Side-chain substitutions in a nanobody against a clostridial Se/S carrier-like protein

The target, a putative Se/S carrier protein-like domain-containing protein from Clostridia, possibly shown as a single domain: MKENKTFLATFLSVSHAVKFEKVLKQAGYYTYSIPVPREISSSCGIAVRFTGESTDFIEGFVKTHKLQMDRLYEVKENEDTGKKSYMLISDKP

The starting binder, a 120-residue nanobody: QVQLQESGGGLVQPGGSLRLSCAASGLTGEIAHMSWYRQAPGKERELVATTYVISGFTQYADSVKGRFTISRDNAKNTVSLQMNSLKPEDTAVYYCNLRSLEGGVVYEYWGQGTQVTVSS

Predicted structure:
Amino acid sequence: MKENKTFLATFLSVSHAVKFEKVLKQAGYYTYSIPVPREISSSCGIAVRFTGESTDFIEGFVKTHKLQMDRLYEVKENEDTGKKSYMLISDKP
Amino acid sequence: QVQLQESGGGLVQPGGSLRLSCAASGLTGEIAHMSWYRQAPGKERELVATTYVISGFTQYADSVKGRFTISRDNAKNTVSLQMNSLKPEDTAVYYCNLRSLEGGVVYEYWGQGTQVTVSS
Repeated sequence: MKENKTFLATFLSVSHAVKFEKVLKQAGYYTYSIPVPREISSSCGIAVRFTGESTDFIEGFVKTHKLQMDRLYEVKENEDTGKKSYMLISDKP
Repeated sequence: QVQLQESGGGLVQPGGSLRLSCAASGLTGEIAHMSWYRQAPGKERELVATTYVISGFTQYADSVKGRFTISRDNAKNTVSLQMNSLKPEDTAVYYCNLRSLEGGVVYEYWGQGTQVTVSS
């Protein structure tokens, strides 16, 4: 099944990132904290990469659970090269 | 050993209703969320509805809001999808999906699907 998408969220503070990761894991999402990729400017050096069903479902989840994030990206990977690109979805949910 | 069994599919006229059920057995971890997906011929599988166990939050695809209701029976590890005001475009194989947690690790399970056909 290839219906899941990969997302990356950035944060204004580490405490927002820690809570975001914890809540998503508890809700059953594959979630990892990583250093913010070079392609992305962020106030906090920690980003959270996770898989989710769709942009709309993730944004609804984030809003309902009062999670704070700065920007949300969709992560695309080139199958041939393994290069990742980051497509901005949201500046401030 | 974990098994998801869907039931309740069938043929129905436009404007009709169906209720799908999905029962989980053999699960050793905690259920985190349960979802329904659907796949129409020639199309990619799409998420229809999700229910989150701890918070009780539910979400729906825009195409089914107001017509479909997801619900869960905590005692039986069963999720249901009540589908009202059915349209021909709802014709698809509907799949149950379950995400569980065990020891901090997320596991995913799929049912084999049940056919829903909406035709006059």

The site on the target combines two helical stretches, Lys25 to Ala27 and part of the span from Asp56 to His65, with loop residues that include Glu3, Gly28, Tyr29, Tyr30 and Glu53. The nanobody meets it with all three CDRs and part of its framework. Numbering is sequential along each chain, with no antibody scheme applied, and every substitution is in the binder. All structures and binding effects here are computed predictions, and none comes from experiment.

Round 1 tests Gly104Asp in CDR3, and predicted affinity decreases. The glycine has no steady contact with the target, yet the aspartate variant cannot be placed with confidence. Contacts offer no explanation, though the loop may need glycine's flexibility. The starting design remains the running best.

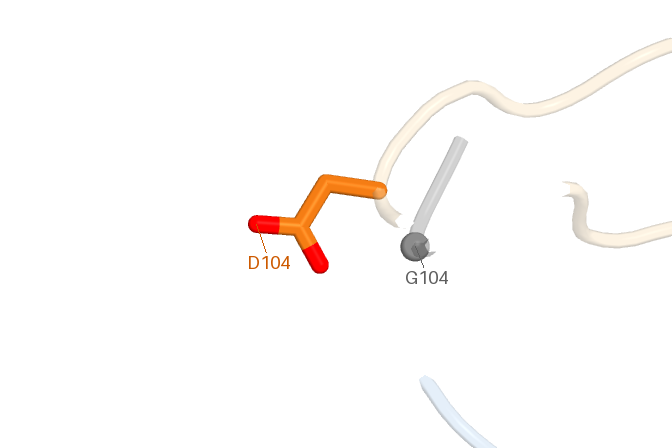
Gly104Asp laid onto the earlier pose, with the old side chain gray and the new one orange; target residues, blue in the close-ups, are too distant to be drawn here. Here and below, any dashes link polar atoms that lie close in one sampled model; the text counts only contacts that most of the models share.

In round 2, His33Arg in CDR1 and Tyr107His in CDR3 are together predicted to improve binding. His33 hydrogen-bonds to target Glu53 and the Ala27 backbone and packs on Gly28 and Tyr29, whereas the arginine only grazes target residues 27 to 29. Either side chain at 107 just brushes target Tyr30, and binder Tyr37 gains a hydrogen bond to target Glu53. A positive charge near that glutamate may be favorable, but neither substitution can be credited alone. Both are carried forward.

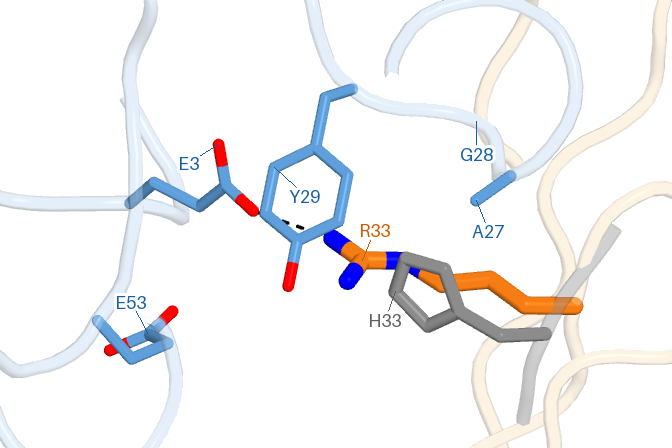
His33Arg with target Glu3, Ala27, Gly28, Tyr29 and Glu53.

Round 3 pairs Arg99Pro with Leu101Ile in CDR3, and predicted binding is greatly reduced. Arg99 hydrogen-bonds to the backbone of target Gly28 and lies against Tyr30, while Leu101 rests on target Lys25 and Gln26. The variant has no reliable pose. Proline cannot donate that bond and also constrains the backbone, which may contribute. The pair is dropped.

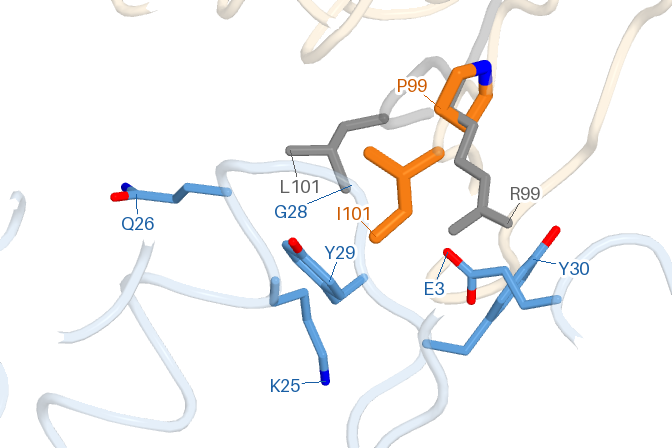
Arg99Pro and Leu101Ile on the earlier pose, near target Lys25, Gln26, Gly28 and Tyr30.

With Phe57Asn in CDR2 and Val106Tyr in CDR3, the round 4 variant is far less likely to bind, by the model. Binder Phe57 covers target Gly60, Phe61, Thr64 and His65, and Val106 sits against target Gly28 and Tyr30. No convincing complex forms. Asparagine may be too polar for the first patch, or tyrosine too bulky for the second, and neither is kept.

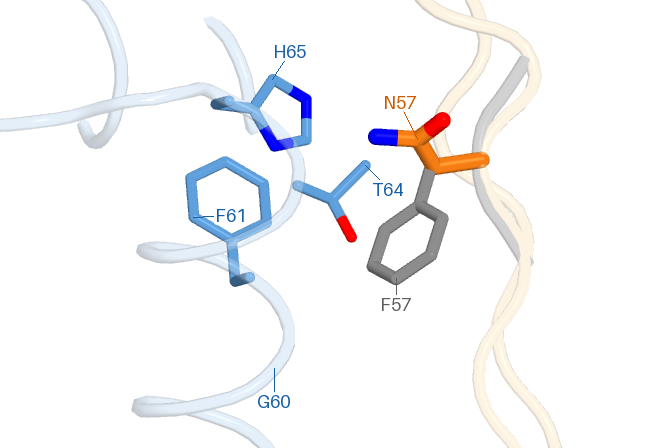
Phe57Asn on the earlier pose, with target Gly60, Phe61, Thr64 and His65.

Round 5 makes Ala32Asn in CDR1, which is expected to hurt badly. The alanine lies at the edge of contact with target Gln26, Ala27 and Gly28, and with asparagine the binding mode becomes uncertain. There may be little room here for a larger, polar group. Alanine stays.

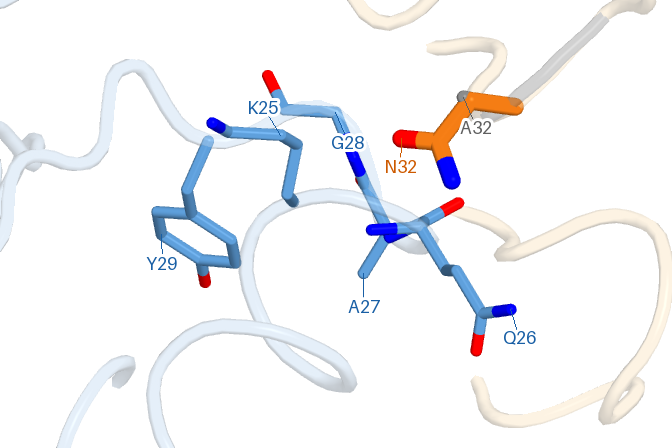
Ala32Asn on the earlier pose, beside target Gln26, Ala27 and Gly28.

Round 6 tests Phe57Ile, and predicted affinity increases. Isoleucine keeps the packing on target Thr64 and His65 but gives up Gly60 and Phe61. Meanwhile binder Tyr52 now reaches target His65, and binder Ala61 meets the target's own Phe57. A smaller side chain that is still hydrophobic seems to let its neighbors settle closer. This variant becomes the running best.

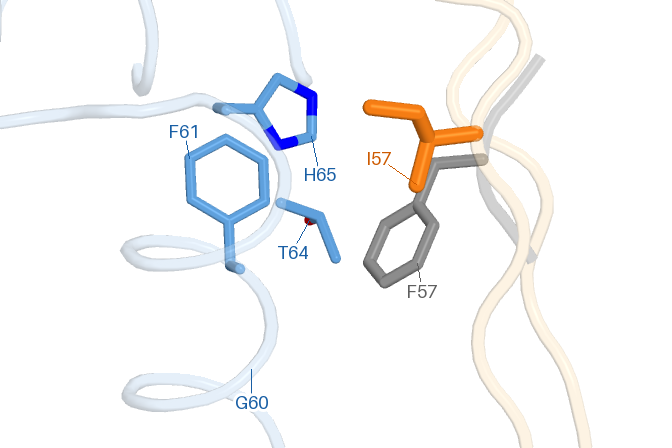
Phe57Ile with target Gly60, Phe61, Thr64 and His65.

In round 7, Tyr52Ser and Ile54Thr in CDR2 are predicted to impair binding severely. Tyr52 packs on target Ala27, Tyr29, Phe61 and His65 and hydrogen-bonds to Tyr29, while serine scarcely reaches Ala27 and Phe61. Threonine likewise loosens the contact of Ile54 with target Gln26. Binder Arg33 picks up hydrogen bonds to target Ala27 and Tyr29 but loses the salt bridge to Glu53 that it makes in the running best. The Tyr37 and Ala61 contacts from the binder also go. Shrinking both side chains probably leaves a nonpolar patch poorly covered, and both are discarded.

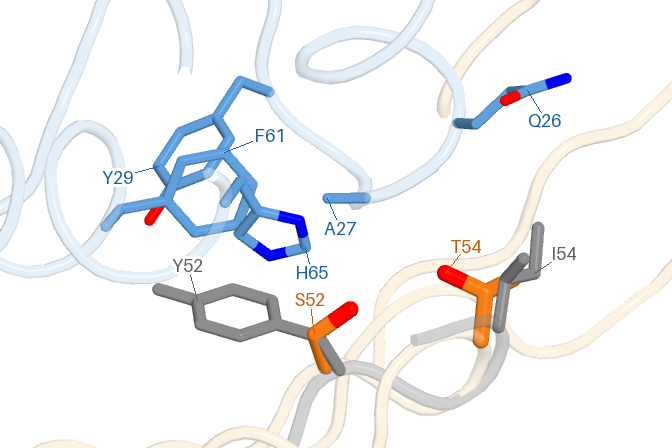
Tyr52Ser and Ile54Thr with target Gln26, Ala27, Tyr29, Phe61 and His65.

Round 8 combines Arg33Lys with Leu101Gln, and predicted affinity decreases sharply. The Arg33 salt bridge to target Glu53 and the Leu101 packing on target Lys25 and Gln26 give way to an unresolved pose. Lysine preserves the charge, so either arginine's reach and shape matter, or the nonpolar leucine does, or both. The running best is unchanged.

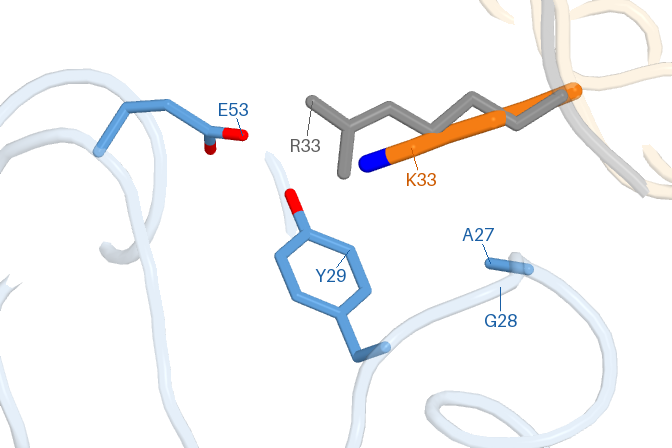
Arg33Lys on the earlier pose, with target Ala27, Gly28, Tyr29 and Glu53.

For Ser55His in CDR2 with Leu101Ile, in round 9, predicted binding is reduced. Histidine retains the serine's hydrogen bond to target His65, adds one to Gln26, and packs on both and on Val23. Isoleucine holds target Gln26 but loses Lys25. The added contacts do not yield a net gain, and which substitution is responsible is unclear. Neither is retained.

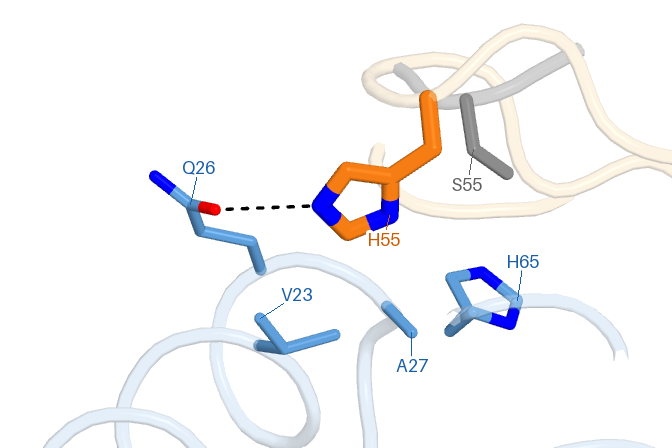
Ser55His with target Val23, Gln26, Ala27 and His65.

Tyr52Arg, in round 10, is expected to hurt greatly. The aromatic ring nested among target Ala27, Tyr29, Phe61 and His65 becomes a flexible, charged chain, and no dependable pose is found. This single substitution suggests that length and hydrogen-bonding ability cannot stand in for the ring. Tyr52 is kept.

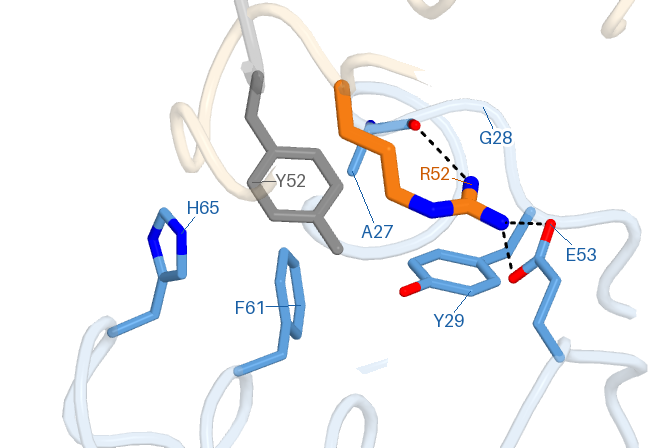
Tyr52Arg with target Ala27, Tyr29, Phe61 and His65.

Round 11 introduces Arg99Met, which leaves the nanobody much less likely to bind, by the model. Arginine packs on target Gly28 and Tyr30 and hydrogen-bonds to the Gly28 backbone, while the methionine variant has no well-defined placement. Methionine is long but lacks the charged, hydrogen-bonding tip, which appears to be valuable here. Arginine remains.

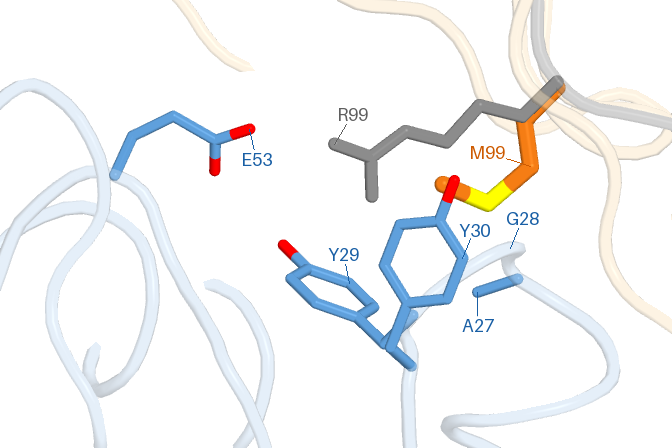
Arg99Met on the earlier pose, with target Gly28, Tyr29, Tyr30 and Glu53.

In round 12, Tyr52Asp and Gly104Glu are predicted to impair binding strongly. Aspartate replaces the ring that packs on target Tyr29 and Phe61, glutamate replaces a glycine that skims target Lys25, and the pose is no longer trustworthy. Burying a short acid against aromatic residues is probably costly, although position 104 may share the blame. Both are set aside.

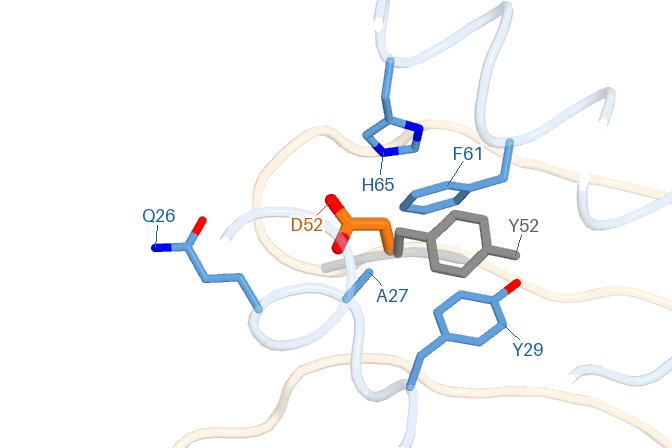
Tyr52Asp on the earlier pose, with target Ala27, Tyr29, Phe61 and His65.

Round 13 joins Ile54Lys with Glu108Gln in CDR3, and predicted binding is improved. Lysine packs on target Gln26 as isoleucine does, and glutamine stays as marginal to target Tyr30 as glutamate, so these contacts do not account for the gain. Both substitutions make the binder more positive, which may suit a site bearing target Glu3, Glu53 and Asp56. The pair enters the running best.

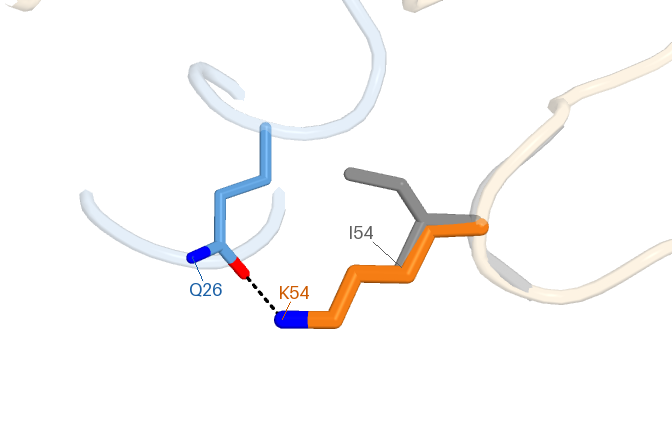
Ile54Lys with target Gln26.

With Lys54Leu and Arg99Val in round 14, predicted affinity decreases. Leucine still packs on target Gln26. Valine keeps only the packing on target Gly28, losing the backbone hydrogen bond, the Tyr30 contact and the salt bridge that Arg99 now makes to target Glu53. Binder Ala32 and Arg33 gain contacts around target Ala27 and Gly28, but binder Tyr37 lets go of target Glu53 and binder Arg45 no longer packs on target Glu3. A pose can therefore survive without Arg99, though apparently with weaker anchoring on the glutamates. The pair is not adopted.

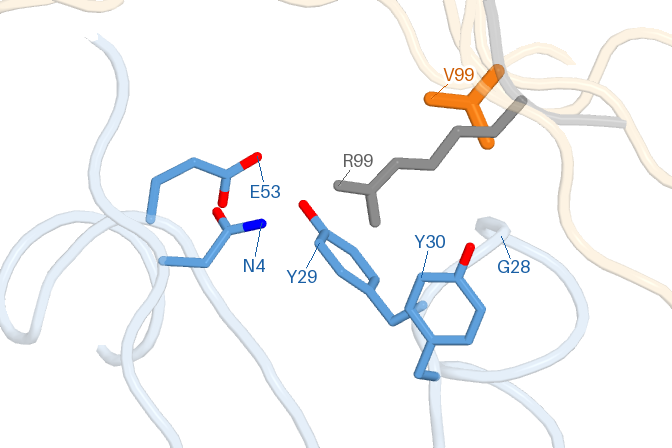
Arg99Val with target Gly28, Tyr29, Tyr30 and Glu53.

Round 15 tests Gln59Tyr in CDR2, which is predicted to impair binding. Glutamine hydrogen-bonds to the backbone of target Phe57 and packs on that residue and Phe61. Tyrosine packs on target Glu53 and Phe57 without that bond, and the nanobody shifts. New contacts form, including a hydrogen bond from binder Tyr52 to target Glu53, but binder Tyr37 leaves Glu53 and binder Arg45 loses its packing on target Glu3. The slimmer amide seems to hold the better orientation, and it stays.

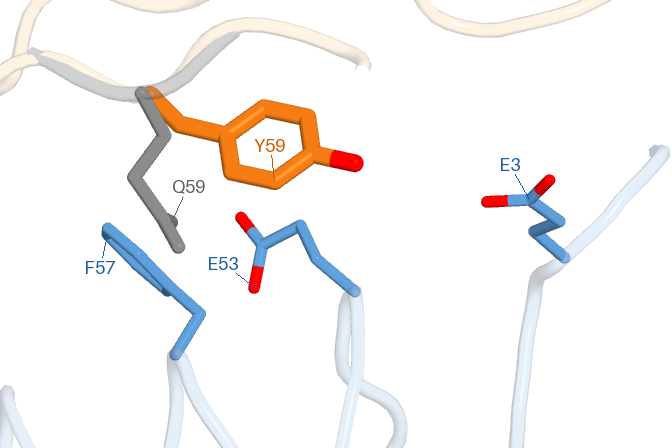
Gln59Tyr with target Glu3, Glu53 and Phe57, the old binder laid onto the new pose.

For Arg33Glu in round 16, predicted binding is drastically reduced. The charge that pairs with target Glu53 is reversed, and the model finds no credible arrangement. Repulsion between the acids is the likely cause, so Arg33 is retained.

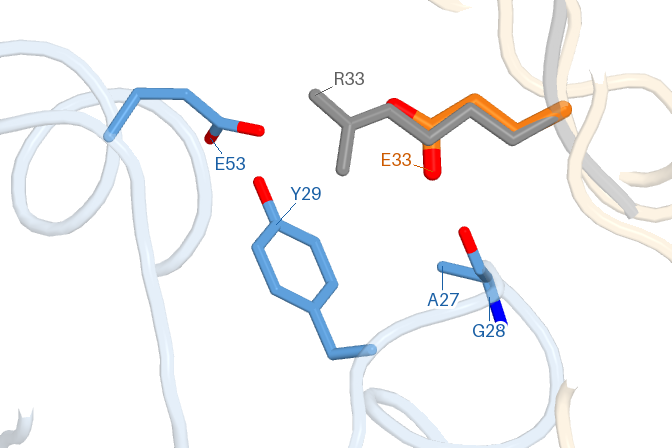
Arg33Glu on the earlier pose, with target Ala27, Gly28, Tyr29 and Glu53.

Round 17 combines Arg99Met with Gly104Lys, and predicted affinity decreases steeply. Methionine removes the arginine that engages target Gly28, Tyr30 and Glu53, lysine replaces the glycine near target Lys25, and the complex cannot be placed reliably. As in round 11, methionine may be enough to explain this, and a positive charge elsewhere in the loop brings no rescue. Neither is carried forward.

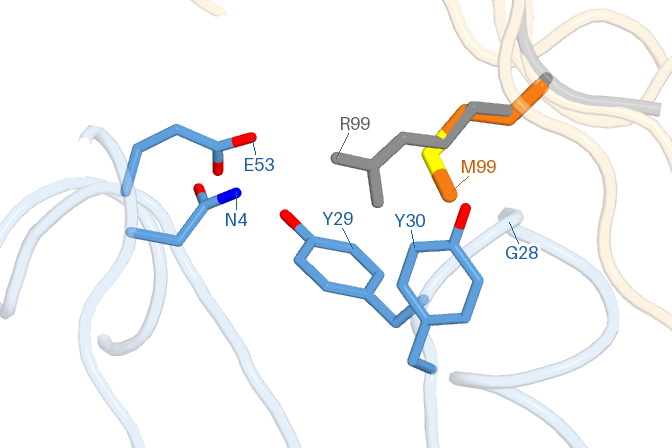
Arg99Met on the earlier pose, with target Gly28, Tyr30 and Glu53.

In round 18, Arg33Tyr with Ser55Lys is expected to hurt considerably. Tyrosine cannot form the salt bridge to target Glu53, and lysine puts a long, charged chain where serine hydrogen-bonds to target His65. Either could explain why no clear pose emerges. The running best stands.

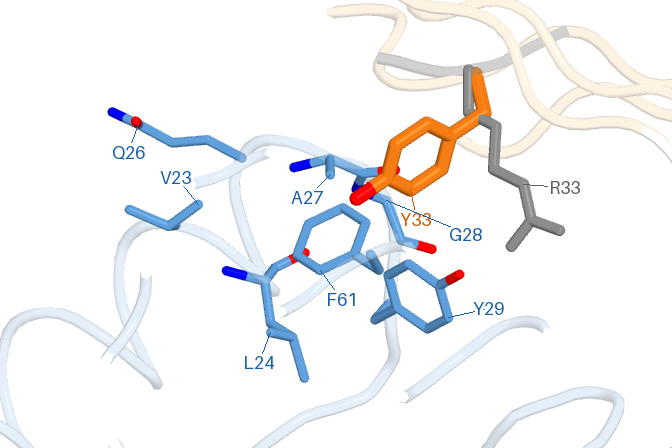
Arg33Tyr on the earlier pose, near target Gln26, Ala27, Gly28, Tyr29 and Phe61.

Round 19 pairs Ser55Asp with Gly104Pro, and the variant is less likely to bind, by the model. Aspartate preserves the hydrogen bond to target His65, while proline has no steady contact. Farther away, binder Arg45 loses its packing and salt bridge with target Glu3. Added negative charge or a stiffer CDR3 may be at work, and neither substitution is kept.

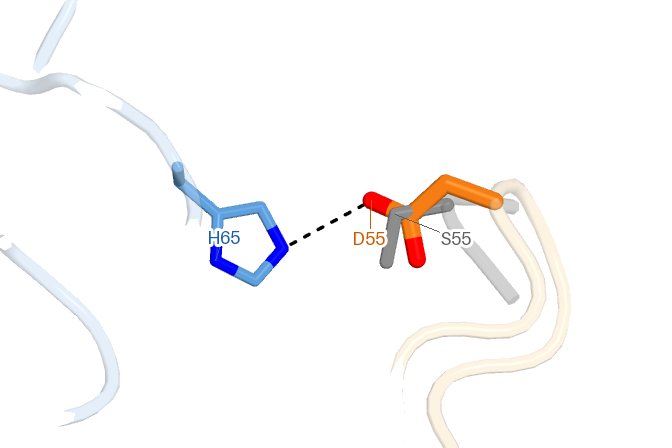
Ser55Asp with target His65.

The best design overall is that of round 13, carrying His33Arg, Ile54Lys, Phe57Ile, Tyr107His and Glu108Gln. Its modelled interface is confident, and its predicted binding is greatly improved over the start.

The final sequence: QVQLQESGGGLVQPGGSLRLSCAASGLTGEIARMSWYRQAPGKERELVATTYVKSGITQYADSVKGRFTISRDNAKNTVSLQMNSLKPEDTAVYYCNLRSLEGGVVHQYWGQGTQVTVSS

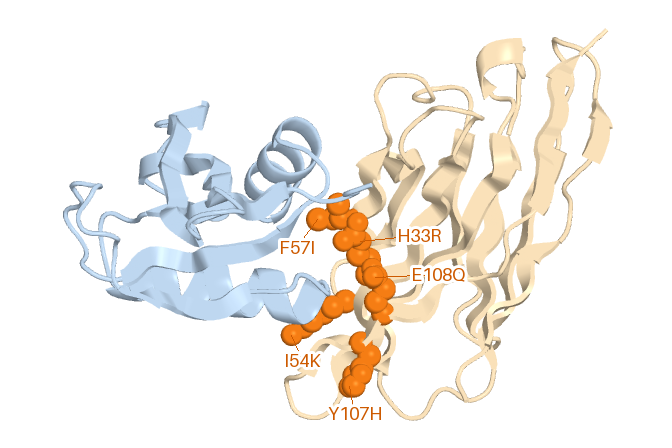
The final complex, with the target pale blue, the binder pale orange and the side chains that differ from the start as orange spheres.

The predictions favor a binder that covers this target's nonpolar patch and answers its glutamates. On the nonpolar side, they favor tyrosine at binder position 52 against target Ala27, Tyr29, Phe61 and His65, and a compact hydrophobic residue such as isoleucine at 57 against target Thr64 and His65. Binder Gln59 bonds to the backbone of target Phe57, and binder Leu47 and Ala61 pack on that residue. On the acidic side, binder Arg33, Arg99 and Tyr37 converge on target Glu53, and binder Arg45 pairs with target Glu3. Arg99 also bonds to the target Gly28 backbone and, with binder Val106, covers target Tyr30.

The predictions disfavor small or charged replacements for binder Tyr52, an acid at 33, the loss of arginine at 99, asparagine in place of Ala32 and a bulky ring at 59. Binder Ser55, Leu101, Gly104 and Val106 are best left alone on present evidence, and Lys54, His107 and Gln108 are worth keeping, although most of that evidence comes from paired substitutions.